Target, a bacterial acylphosphatase: MAKPATFPPSLNRLWARIYGTVQGVGFRWHVLHRARTLELNGWVRNRADGSVEVIAEGPRPALASLLKALRQGPAGARVTRVEESWAEVAPEHEGFEIYR

Starting antibody Fv: VH: EVQLQESGPSLVKPSQTLSLTCSVTGDSITKGSWSWIRKFPGNKLEYMGYIDYSGSTGYHPSLKSRISITRDTSKNQYYLQLNSVTTEDTATYYCASGNGAVWGAGTTVTVSS VL: DIVLTQSPATLSVTPGDSVSLSCRASQSIATPLHWYQQKSHESPRLLIKYVDILESGIPSRFSGSGSGTDFTLSINSVETEDFGMYFCQQRPQLPYTFGGGTKLEIK

Modelled complex:
Amino acid sequence: MAKPATFPPSLNRLWARIYGTVQGVGFRWHVLHRARTLELNGWVRNRADGSVEVIAEGPRPALASLLKALRQGPAGARVTRVEESWAEVAPEHEGFEIYR
Amino acid sequence: EVQLQESGPSLVKPSQTLSLTCSVTGDSITKGSWSWIRKFPGNKLEYMGYIDYSGSTGYHPSLKSRISITRDTSKNQYYLQLNSVTTEDTATYYCASGNGAVWGAGTTVTVSS
Amino acid sequence: DIVLTQSPATLSVTPGDSVSLSCRASQSIATPLHWYQQKSHESPRLLIKYVDILESGIPSRFSGSGSGTDFTLSINSVETEDFGMYFCQQRPQLPYTFGGGTKLEIK
């Protein structure tokens, strides 16, 4: 019926830092599974201060869904604070990975 | 193995258009993004802009009125056009993958009468 | 635009010394801060991505650290092949910008 838009959706990058009891509770695997289901590219890693850091790129609605999952965390996690930053960027990731 | 190679003229006269080609092998330019960077005499690097998998572009604000980055996906090539050049555009021009992991060898372009 | 200031401009060392190169950003940035090496007559080579992730194939004597506005590239026990230019680059926002570089040279 209506022609689809000829422009691809804008890509965004979400940077997030998740604080709380978030390491050693399966948080990175939770993020990996959710990001891959949402078809987002990027990575997740543990930081030395006990936080988890995420870079994800993709359509804004999918990133917003990921951010909700980050705020919730997996069973066993206690998320006390999430920092977030958004940008429009050149795509630079292929697939989603766990970094150490 | 992904490889990038720049080609084009080494000498361009002031006020003319600089046109360069980046040939990409080992990966498709329909994935990720692809950049042009230049290095001035004196070792100053400047990110000029990119073209992404969808054909969308982003340009350095100081170049926005003069720059065009385009592609030909059937040839797996992308292109730099820089209009109205001056001697201040004399530099080594690199193409690079968007993540900065792979760079071409670079091509030196001199803008001179 | 985010300005990156690298210091020192030139660092003269003897092979075997350990060194640190500074990159300071004009405003706080999250994590997309990369380091490149460029030797004479070569293209830049990505060394470190996202502050402290070593690129595949880069020797472990290279490491990165920092946050906010202050970032450091460290080379533990400099080897003769390490002499050349080092650049930092920020990527949290366009235009992506490079620092002015640090030249690592033999004393």
């Amino acid at each position: 019926m209506a022609k689809p838009a000829t422009f691809p959706p804008s890509l965004n990058r979400l940077w997030a830092r998740i604080y709380g009891t978030v390491q050693g509770v399966g948080f990175r695997w939770h993020v990996l599974h959710r990001a891959r289901t949402l078809e987002l590219n990027g990575w997740v890693r543990n930081r030395a201060d006990g936080s988890v850091e995420v870079i994800a790129e993709g359509p804004r609605p999918a990133l917003a869904s990921l951010l909700k999952a980050l705020r919730q965390g997996p069973a066993g996690a206690r998320v006390t604070r999430v920092e977030e930053s958004w940008a429009e960027v050149a795509p630079e990731h292929e697939g989603f990975e766990i970094y150490r | 193995e992904v490889q990038l190679q720049e080609s084009g003229p080494s000498l361009v006269k002031p006020s003319q258009t600089l046109s360069l080609t980046c040939s990409v092998t080992g990966d498709s330019i329909t994935k990720g993004s692809w950049s042009w960077i230049r290095k001035f005499p004196g070792n100053k690097l400047e990110y000029m802009g990119y073209i992404d998998y969808s054909g969308s572009t982003g340009y350095h604000p100081s170049l926005k009125s003069r720059i065009s980055i385009t592609r030909d996906t059937s040839k797996n090539q992308y292109y730099l056009q820089l209009n109205s050049v001056t001697t201040e555009d004399t530099a080594t021009y690199y193409c690079a993958s968007g993540n900065g992991a792979v760079w071409g060898a670079g091509t030196t372009v001199t803008v001179s009468s | 635009d985010i300005v990156l200031t690298q210091s020192p401009a030139t660092l003269s060392v003897t092979p075997g010394d350990s060194v640190s190169l500074s990159c300071r950003a004009s405003q706080s940035i999250a994590t997309p801060l990369h380091w490149y090496q460029q030797k004479s007559h070569e293209s830049p080579r990505l060394l470190i991505k996202y502050v402290d992730i070593l690129e595949s194939g880069i020797p472990s004597r290279f490491s990165g650290s920092g946050s906010g506005t202050d970032f450091t590239l460290s080379i533990n026990s400099v080897e003769t092949e390490d002499f050349g230019m080092y650049f930092c680059q920020q990527r949290p926002q366009l235009p992506y910008t490079f620092g002015g570089g640090t030249k690592l040279e033999i004393k």

The site spans a sheet face and neighbouring loops of the target. The strands present Trp15, Trp43, Ile55 and Tyr99 among the charged Arg13, Arg45, Arg47 and Glu53, and mainly meet the antibody's light chain (LC). The heavy chain (HC) meets the loops, at Pro8, Leu11 and the stretch from Ala90 to Glu94.

Binder residues carry an HC or LC prefix, and unprefixed residues are the target's. Numbering is sequential along each chain and follows no antibody scheme. All structures are predictions, and each outcome is computed from the modelled interface rather than measured.

## Design 1

HC Ser33Tyr + LC Leu94Tyr adds aromatic rings to CDR-H1 and CDR-L3. The serine hydrogen-bonds to the Pro91 backbone, and the leucine only grazes Glu88. The design ranks far worse than the start, which remains the running best. It has no reliable modelled pose, so contacts cannot show which tyrosine is responsible.

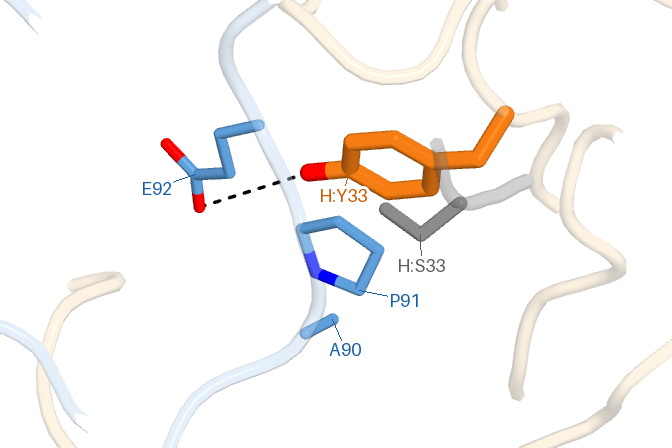
HC Ser33Tyr, with the old side chain gray, the new one orange, and target Ala90, Pro91 and Glu92 blue. These views use one predicted model apiece and draw its polar contacts as dashes; the text counts only contacts that most of the models share.

## Design 2

In HC Tyr50Trp + HC Gly98Arg, the outgoing tyrosine rests on Ala90 and the glycine lies at the edge of Glu92. The pair is predicted to be harmful and is dropped. The antibody's placement becomes uncertain. Both residues grow, so crowding is possible, but their effects cannot be separated.

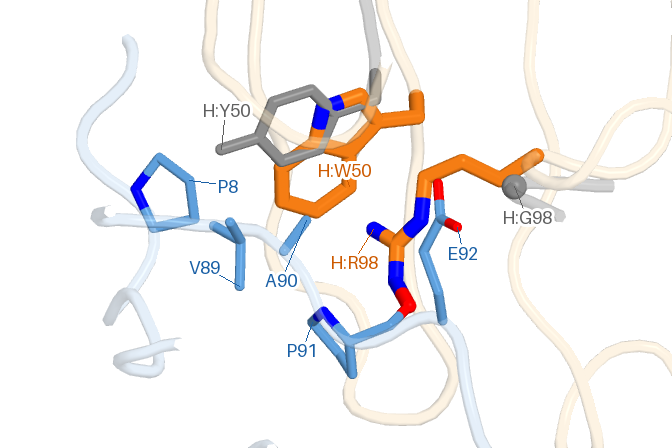
HC Tyr50Trp + HC Gly98Arg beside target Pro8 and Val89 through Glu92.

## Design 3

LC Asp52Met replaces the CDR-L2 carboxylate that forms salt bridges with Arg45 and Arg47. This ranks far worse, and the start is retained. No dependable pose emerges, but a neutral methionine cannot pair with arginine, which suggests that this basic patch favors a negative partner.

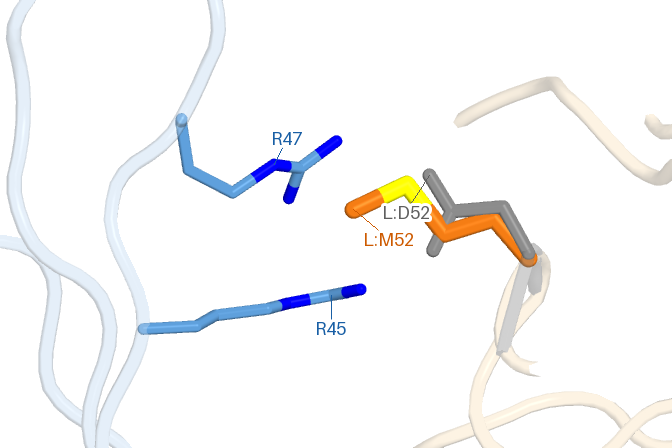
LC Asp52Met, laid onto the earlier design's pose, with target Arg45 and Arg47.

## Design 4

LC Arg91Phe changes a CDR-L3 residue whose side chain pairs with Glu92 and whose backbone hydrogen-bonds to Arg13. The mutation is predicted to be very harmful and is not kept. The ring cannot be placed with confidence. Losing the positive charge opposite Glu92 is a likely cause.

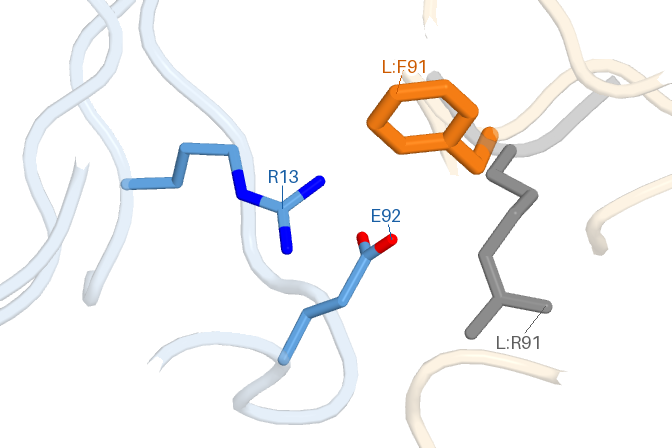
LC Arg91Phe with target Arg13 and Glu92.

## Design 5

LC Ala30Leu enlarges a CDR-L1 side chain that sits against Trp15. The design ranks better and becomes the running best. Leucine keeps that contact, and LC Leu94 now packs against Val89. The longer hydrocarbon probably covers more of the indole ring than a methyl group can.

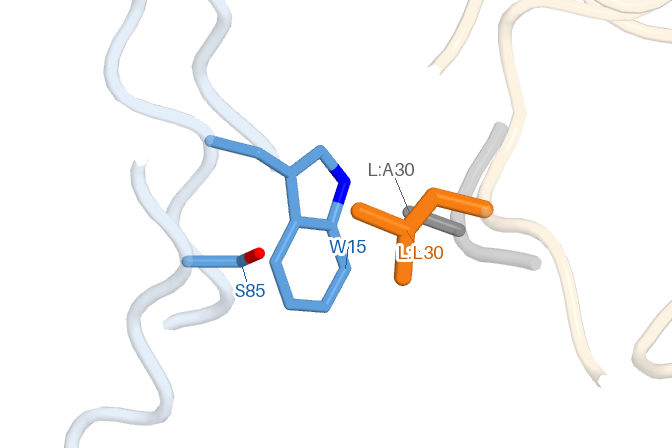
LC Ala30Leu with target Trp15 and Ser85.

## Design 6

HC Asp52Thr alters a CDR-H2 residue lying against Pro91. It ranks worse than the running best, so the aspartate stays. Threonine touches Ala90 as well as Pro91, but the pose shifts. LC Ile53 reaches Trp43 and LC Pro92 replaces LC Leu94 against Val89, while the backbones of LC Arg91 and LC Pro92 lose their hydrogen bonds to Arg13. The added packing apparently does not repay the disturbance to CDR-L3.

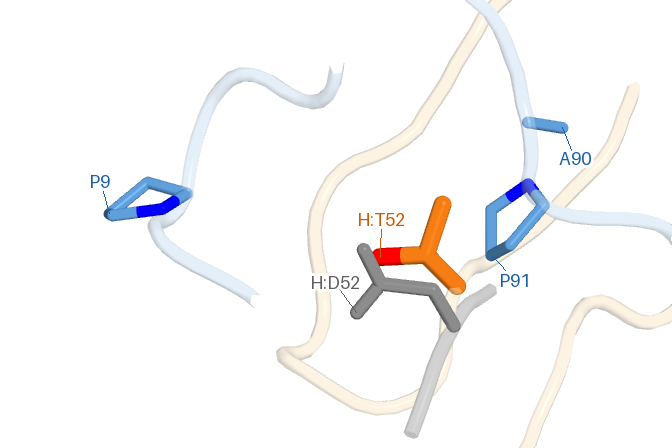
HC Asp52Thr with target Pro9, Ala90 and Pro91.

## Design 7

LC Leu54Arg + LC Leu94Tyr replaces one leucine with no lasting target contact and another that leans on Val89. The result ranks far worse and is set aside. Neither new side chain engages the target steadily, the antibody shifts, and the CDR-L3 backbone again lets go of Arg13. LC Leu94Tyr also appears in design 1, which makes it a suspect, although it is not isolated in either case.

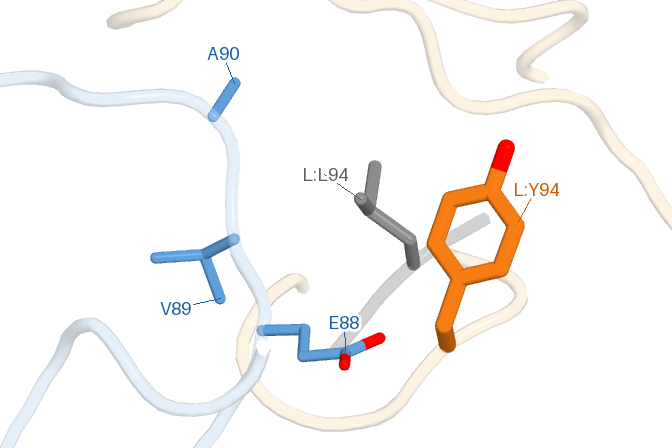
LC Leu94Tyr with target Glu88, Val89 and Ala90.

## Design 8

LC Pro32Phe puts an aromatic ring in CDR-L1, where proline only brushes Arg13 and Ile55. The mutation is predicted to be helpful and joins LC Ala30Leu in the running best. Phenylalanine packs against Arg13, Trp15 and Ile55, probably filling space that proline leaves open over the sheet.

The pose also adjusts. HC Ser54 meets Pro8, LC Ile53 meets Trp43, and LC Thr31 hydrogen-bonds to Arg45. In exchange, HC Ser33 and HC Asp52 lose their packing with Pro91, and LC Arg91 loses its backbone bond to Arg13.

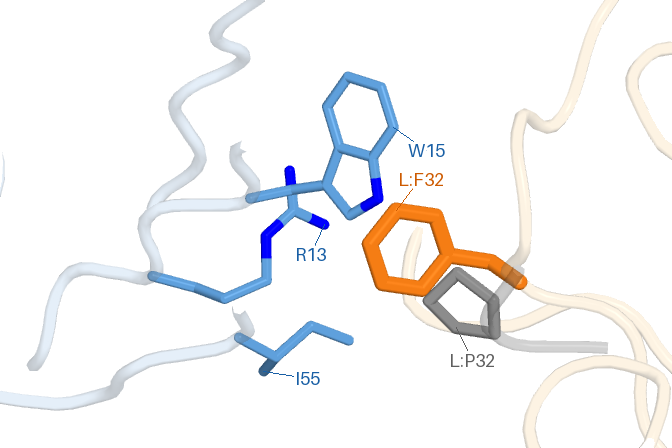
LC Pro32Phe with target Arg13, Trp15 and Ile55.

## Design 9

LC Tyr50Asp replaces a CDR-L2 tyrosine that lies against Trp43, Ile55 and His93, hydrogen-bonds to Glu92 and His93, and holds Arg45 through its backbone. The design ranks far worse, leaving the running best unchanged. Aspartate keeps the backbone bond, and touches and hydrogen-bonds to Trp43, but misses Ile55, Glu92 and His93. LC Thr31 also loses its bond to Arg45, and LC Pro92 leaves Val89. The short acid seems unable to span sheet and loop as tyrosine does.

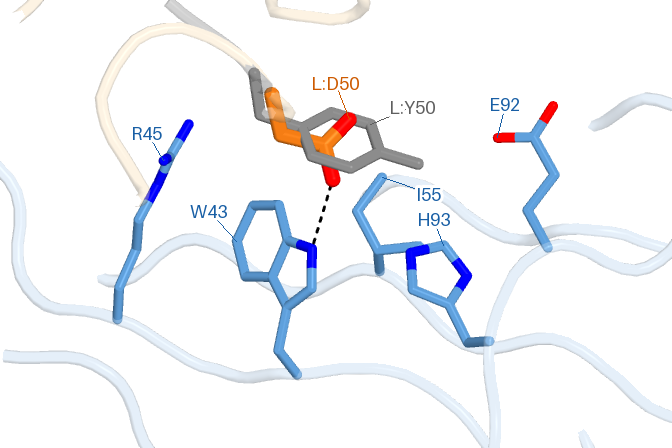
LC Tyr50Asp with target Trp43, Arg45, Ile55, Glu92 and His93.

## Design 10

HC Tyr50Leu + LC Tyr50Thr exchanges the HC ring on Ala90 and the LC ring among Trp43, Ile55 and His93. Together they are predicted to be harmful, and neither is kept. Leucine still meets Ala90, whereas threonine retains only Trp43. The pose moves, breaking the HC Lys31 salt bridge to Glu94 and the HC Tyr53 contact with Leu11, while HC Ser56 replaces HC Ser54 at Pro8. Loss of the LC ring plausibly contributes, as in design 9, though the HC mutation may matter too.

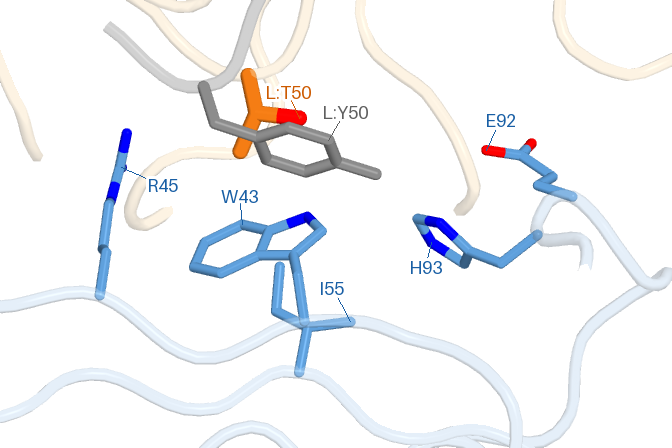
LC Tyr50Thr with target Trp43, Arg45, Ile55, Glu92 and His93.

## Design 11

HC Tyr53Asp + LC Phe32Ser makes two aromatic positions small and polar. The tyrosine covers Leu11 and Pro91 and hydrogen-bonds to the Pro9 backbone, while the phenylalanine lies on Arg13, Trp15 and Ile55. This design ranks worse and is discarded.

Aspartate merely skims Pro91, and serine hardly reaches Arg13. HC Lys31 loses its salt bridge to Glu94, HC Ser54 its contact with Pro8, and LC Thr31 its bond to Arg45. New packing of HC Ser33 on Ala90 and LC Pro92 on Arg13 seems too little to replace the rings, whose separate contributions are unknown.

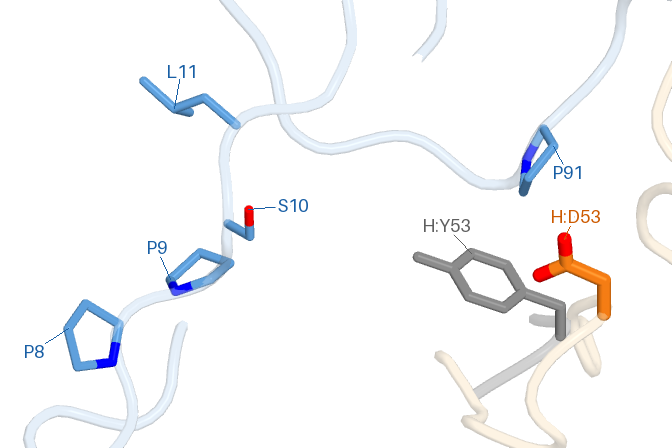
HC Tyr53Asp with target Pro8 through Leu11 and Pro91.

## Design 12

HC Tyr50Gly + LC Asp52Val changes the tyrosine on Ala90 and the aspartate now paired with Arg45. The combination is predicted to be very harmful, and the running best stands. Glycine makes only glancing contact with Phe7, as does valine with Arg45. HC Ser54 leaves Pro8, and LC Pro92 leaves Val89. The missing salt bridge is a likely factor, consistent with design 3, but removing the HC ring may add to the cost.

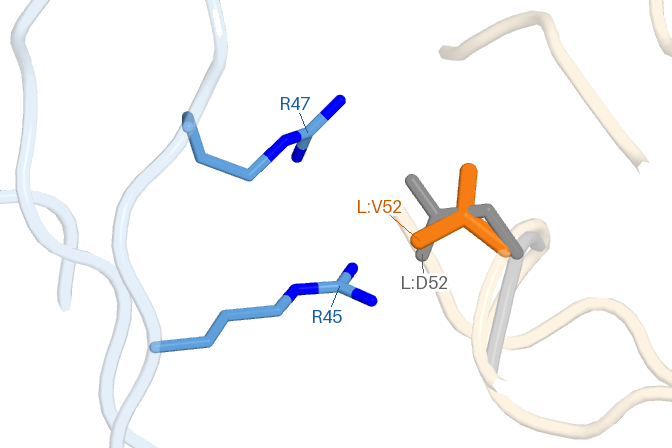
LC Asp52Val with target Arg45 and Arg47.

## Design 13

LC Thr31Lys replaces a CDR-L1 threonine that sits against Glu53 and hydrogen-bonds to it and to Arg45. It ranks far worse, so threonine stays. There is no trustworthy pose to inspect. Lysine could in principle pair with Glu53, but it may be too long for the space or be repelled by Arg45 and Arg47.

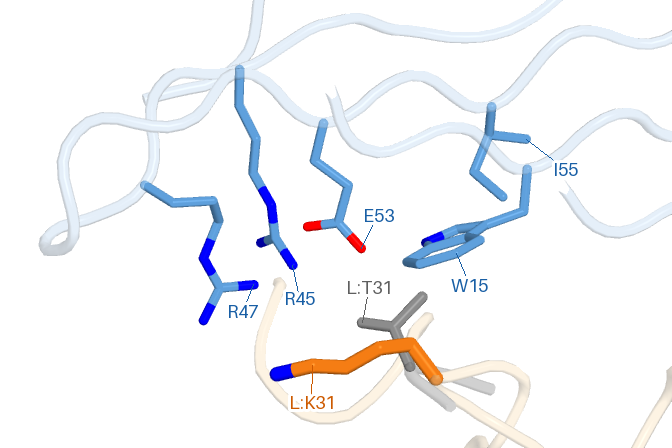
LC Thr31Lys with target Trp15, Arg45, Arg47, Glu53 and Ile55.

## Design 14

LC Thr31Arg offers a guanidinium group in place of the same hydroxyl between Arg45 and Glu53. This too is predicted to be very harmful and is dropped. The pose is again unresolved. Together, the lysine and arginine results suggest that a long, positive side chain does not suit this position, despite the nearby acid.

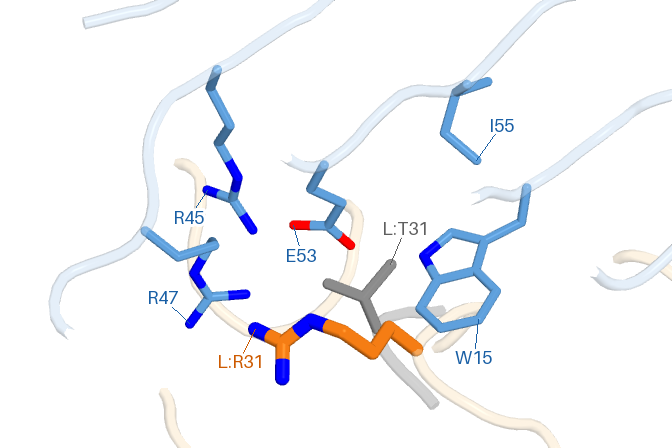
LC Thr31Arg with target Trp15, Arg45, Arg47, Glu53 and Ile55.

## Design 15

HC Ser33Ala + LC Pro92Phe replaces the serine bonded to the Pro91 backbone and the proline resting on Val89. The pair ranks better and becomes the running best. Alanine packs against Pro91, as HC Asp52 does once more, and the backbones of LC Phe92 and LC Arg91 hydrogen-bond to Arg13. LC Thr31 gives up its bond to Arg45, and LC Ile53 its packing there.

The gain may come from a closer fit at Pro91, a better-placed CDR-L3 backbone, or both. Neither mutation is tested alone, and the contacts show no direct role for the new ring.

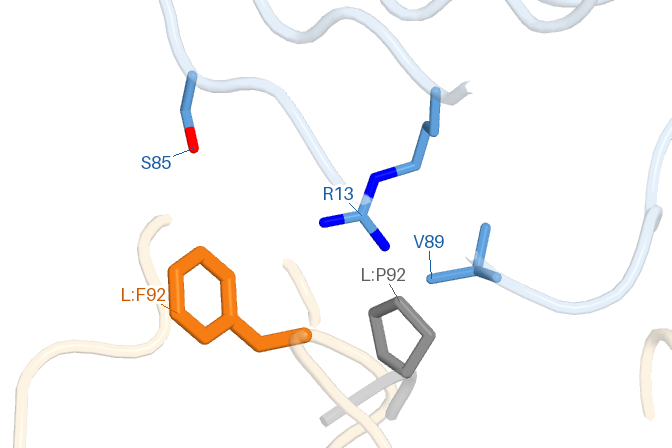
LC Pro92Phe with target Arg13, Ser85 and Val89.

## The overall best

Design 15 is the overall best and ranks far better than the start. It carries HC Ser33Ala + LC Ala30Leu + LC Pro32Phe + LC Pro92Phe, and its interface is predicted with confidence.

Final sequence: VH: EVQLQESGPSLVKPSQTLSLTCSVTGDSITKGAWSWIRKFPGNKLEYMGYIDYSGSTGYHPSLKSRISITRDTSKNQYYLQLNSVTTEDTATYYCASGNGAVWGAGTTVTVSS VL: DIVLTQSPATLSVTPGDSVSLSCRASQSILTFLHWYQQKSHESPRLLIKYVDILESGIPSRFSGSGSGTDFTLSINSVETEDFGMYFCQQRFQLPYTFGGGTKLEIK

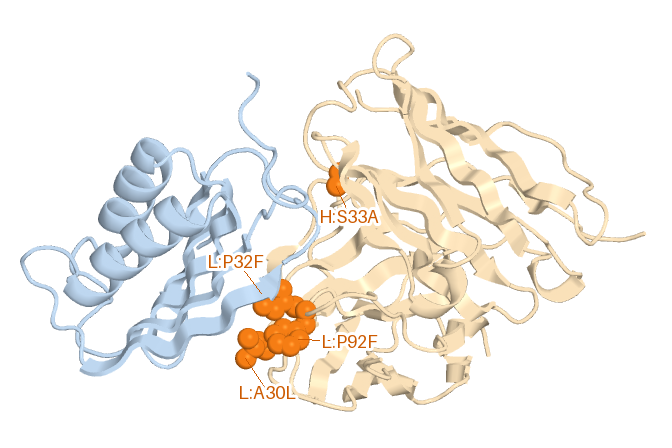
The whole final complex, with the target pale blue, the binder pale orange, and side chains that differ from the start as orange spheres.

## What this target wants

On the sheet, the predictions favor hydrophobic cover: leucine at LC 30 on Trp15, phenylalanine at LC 32 over Arg13, Trp15 and Ile55, and tyrosine at LC 50 reaching from Trp43 to His93. They also favor matched polar partners: an acid at LC 52 for Arg45, arginine at LC 91 for Glu92, and a compact threonine at LC 31 for Glu53. Each of these preferences has support from a single mutation.

On the loops, the evidence comes mostly from paired mutations and is less certain. The favored arrangement places HC Tyr50 on Ala90, surrounds Pro91 with HC Ala33, HC Asp52 and HC Tyr53, and pairs HC Lys31 with Glu94. HC Asp27 also lies near Glu94, a possible repulsion that remains untested.

The predictions argue against long cations at LC 31, small side chains at LC 50, nonpolar replacements for the charges at LC 52 and LC 91, threonine at HC 52 and, more tentatively, tyrosine at LC 94. Overall, they favor adding nonpolar surface around Trp15 while keeping the charge pairs and aromatic contacts that surround it.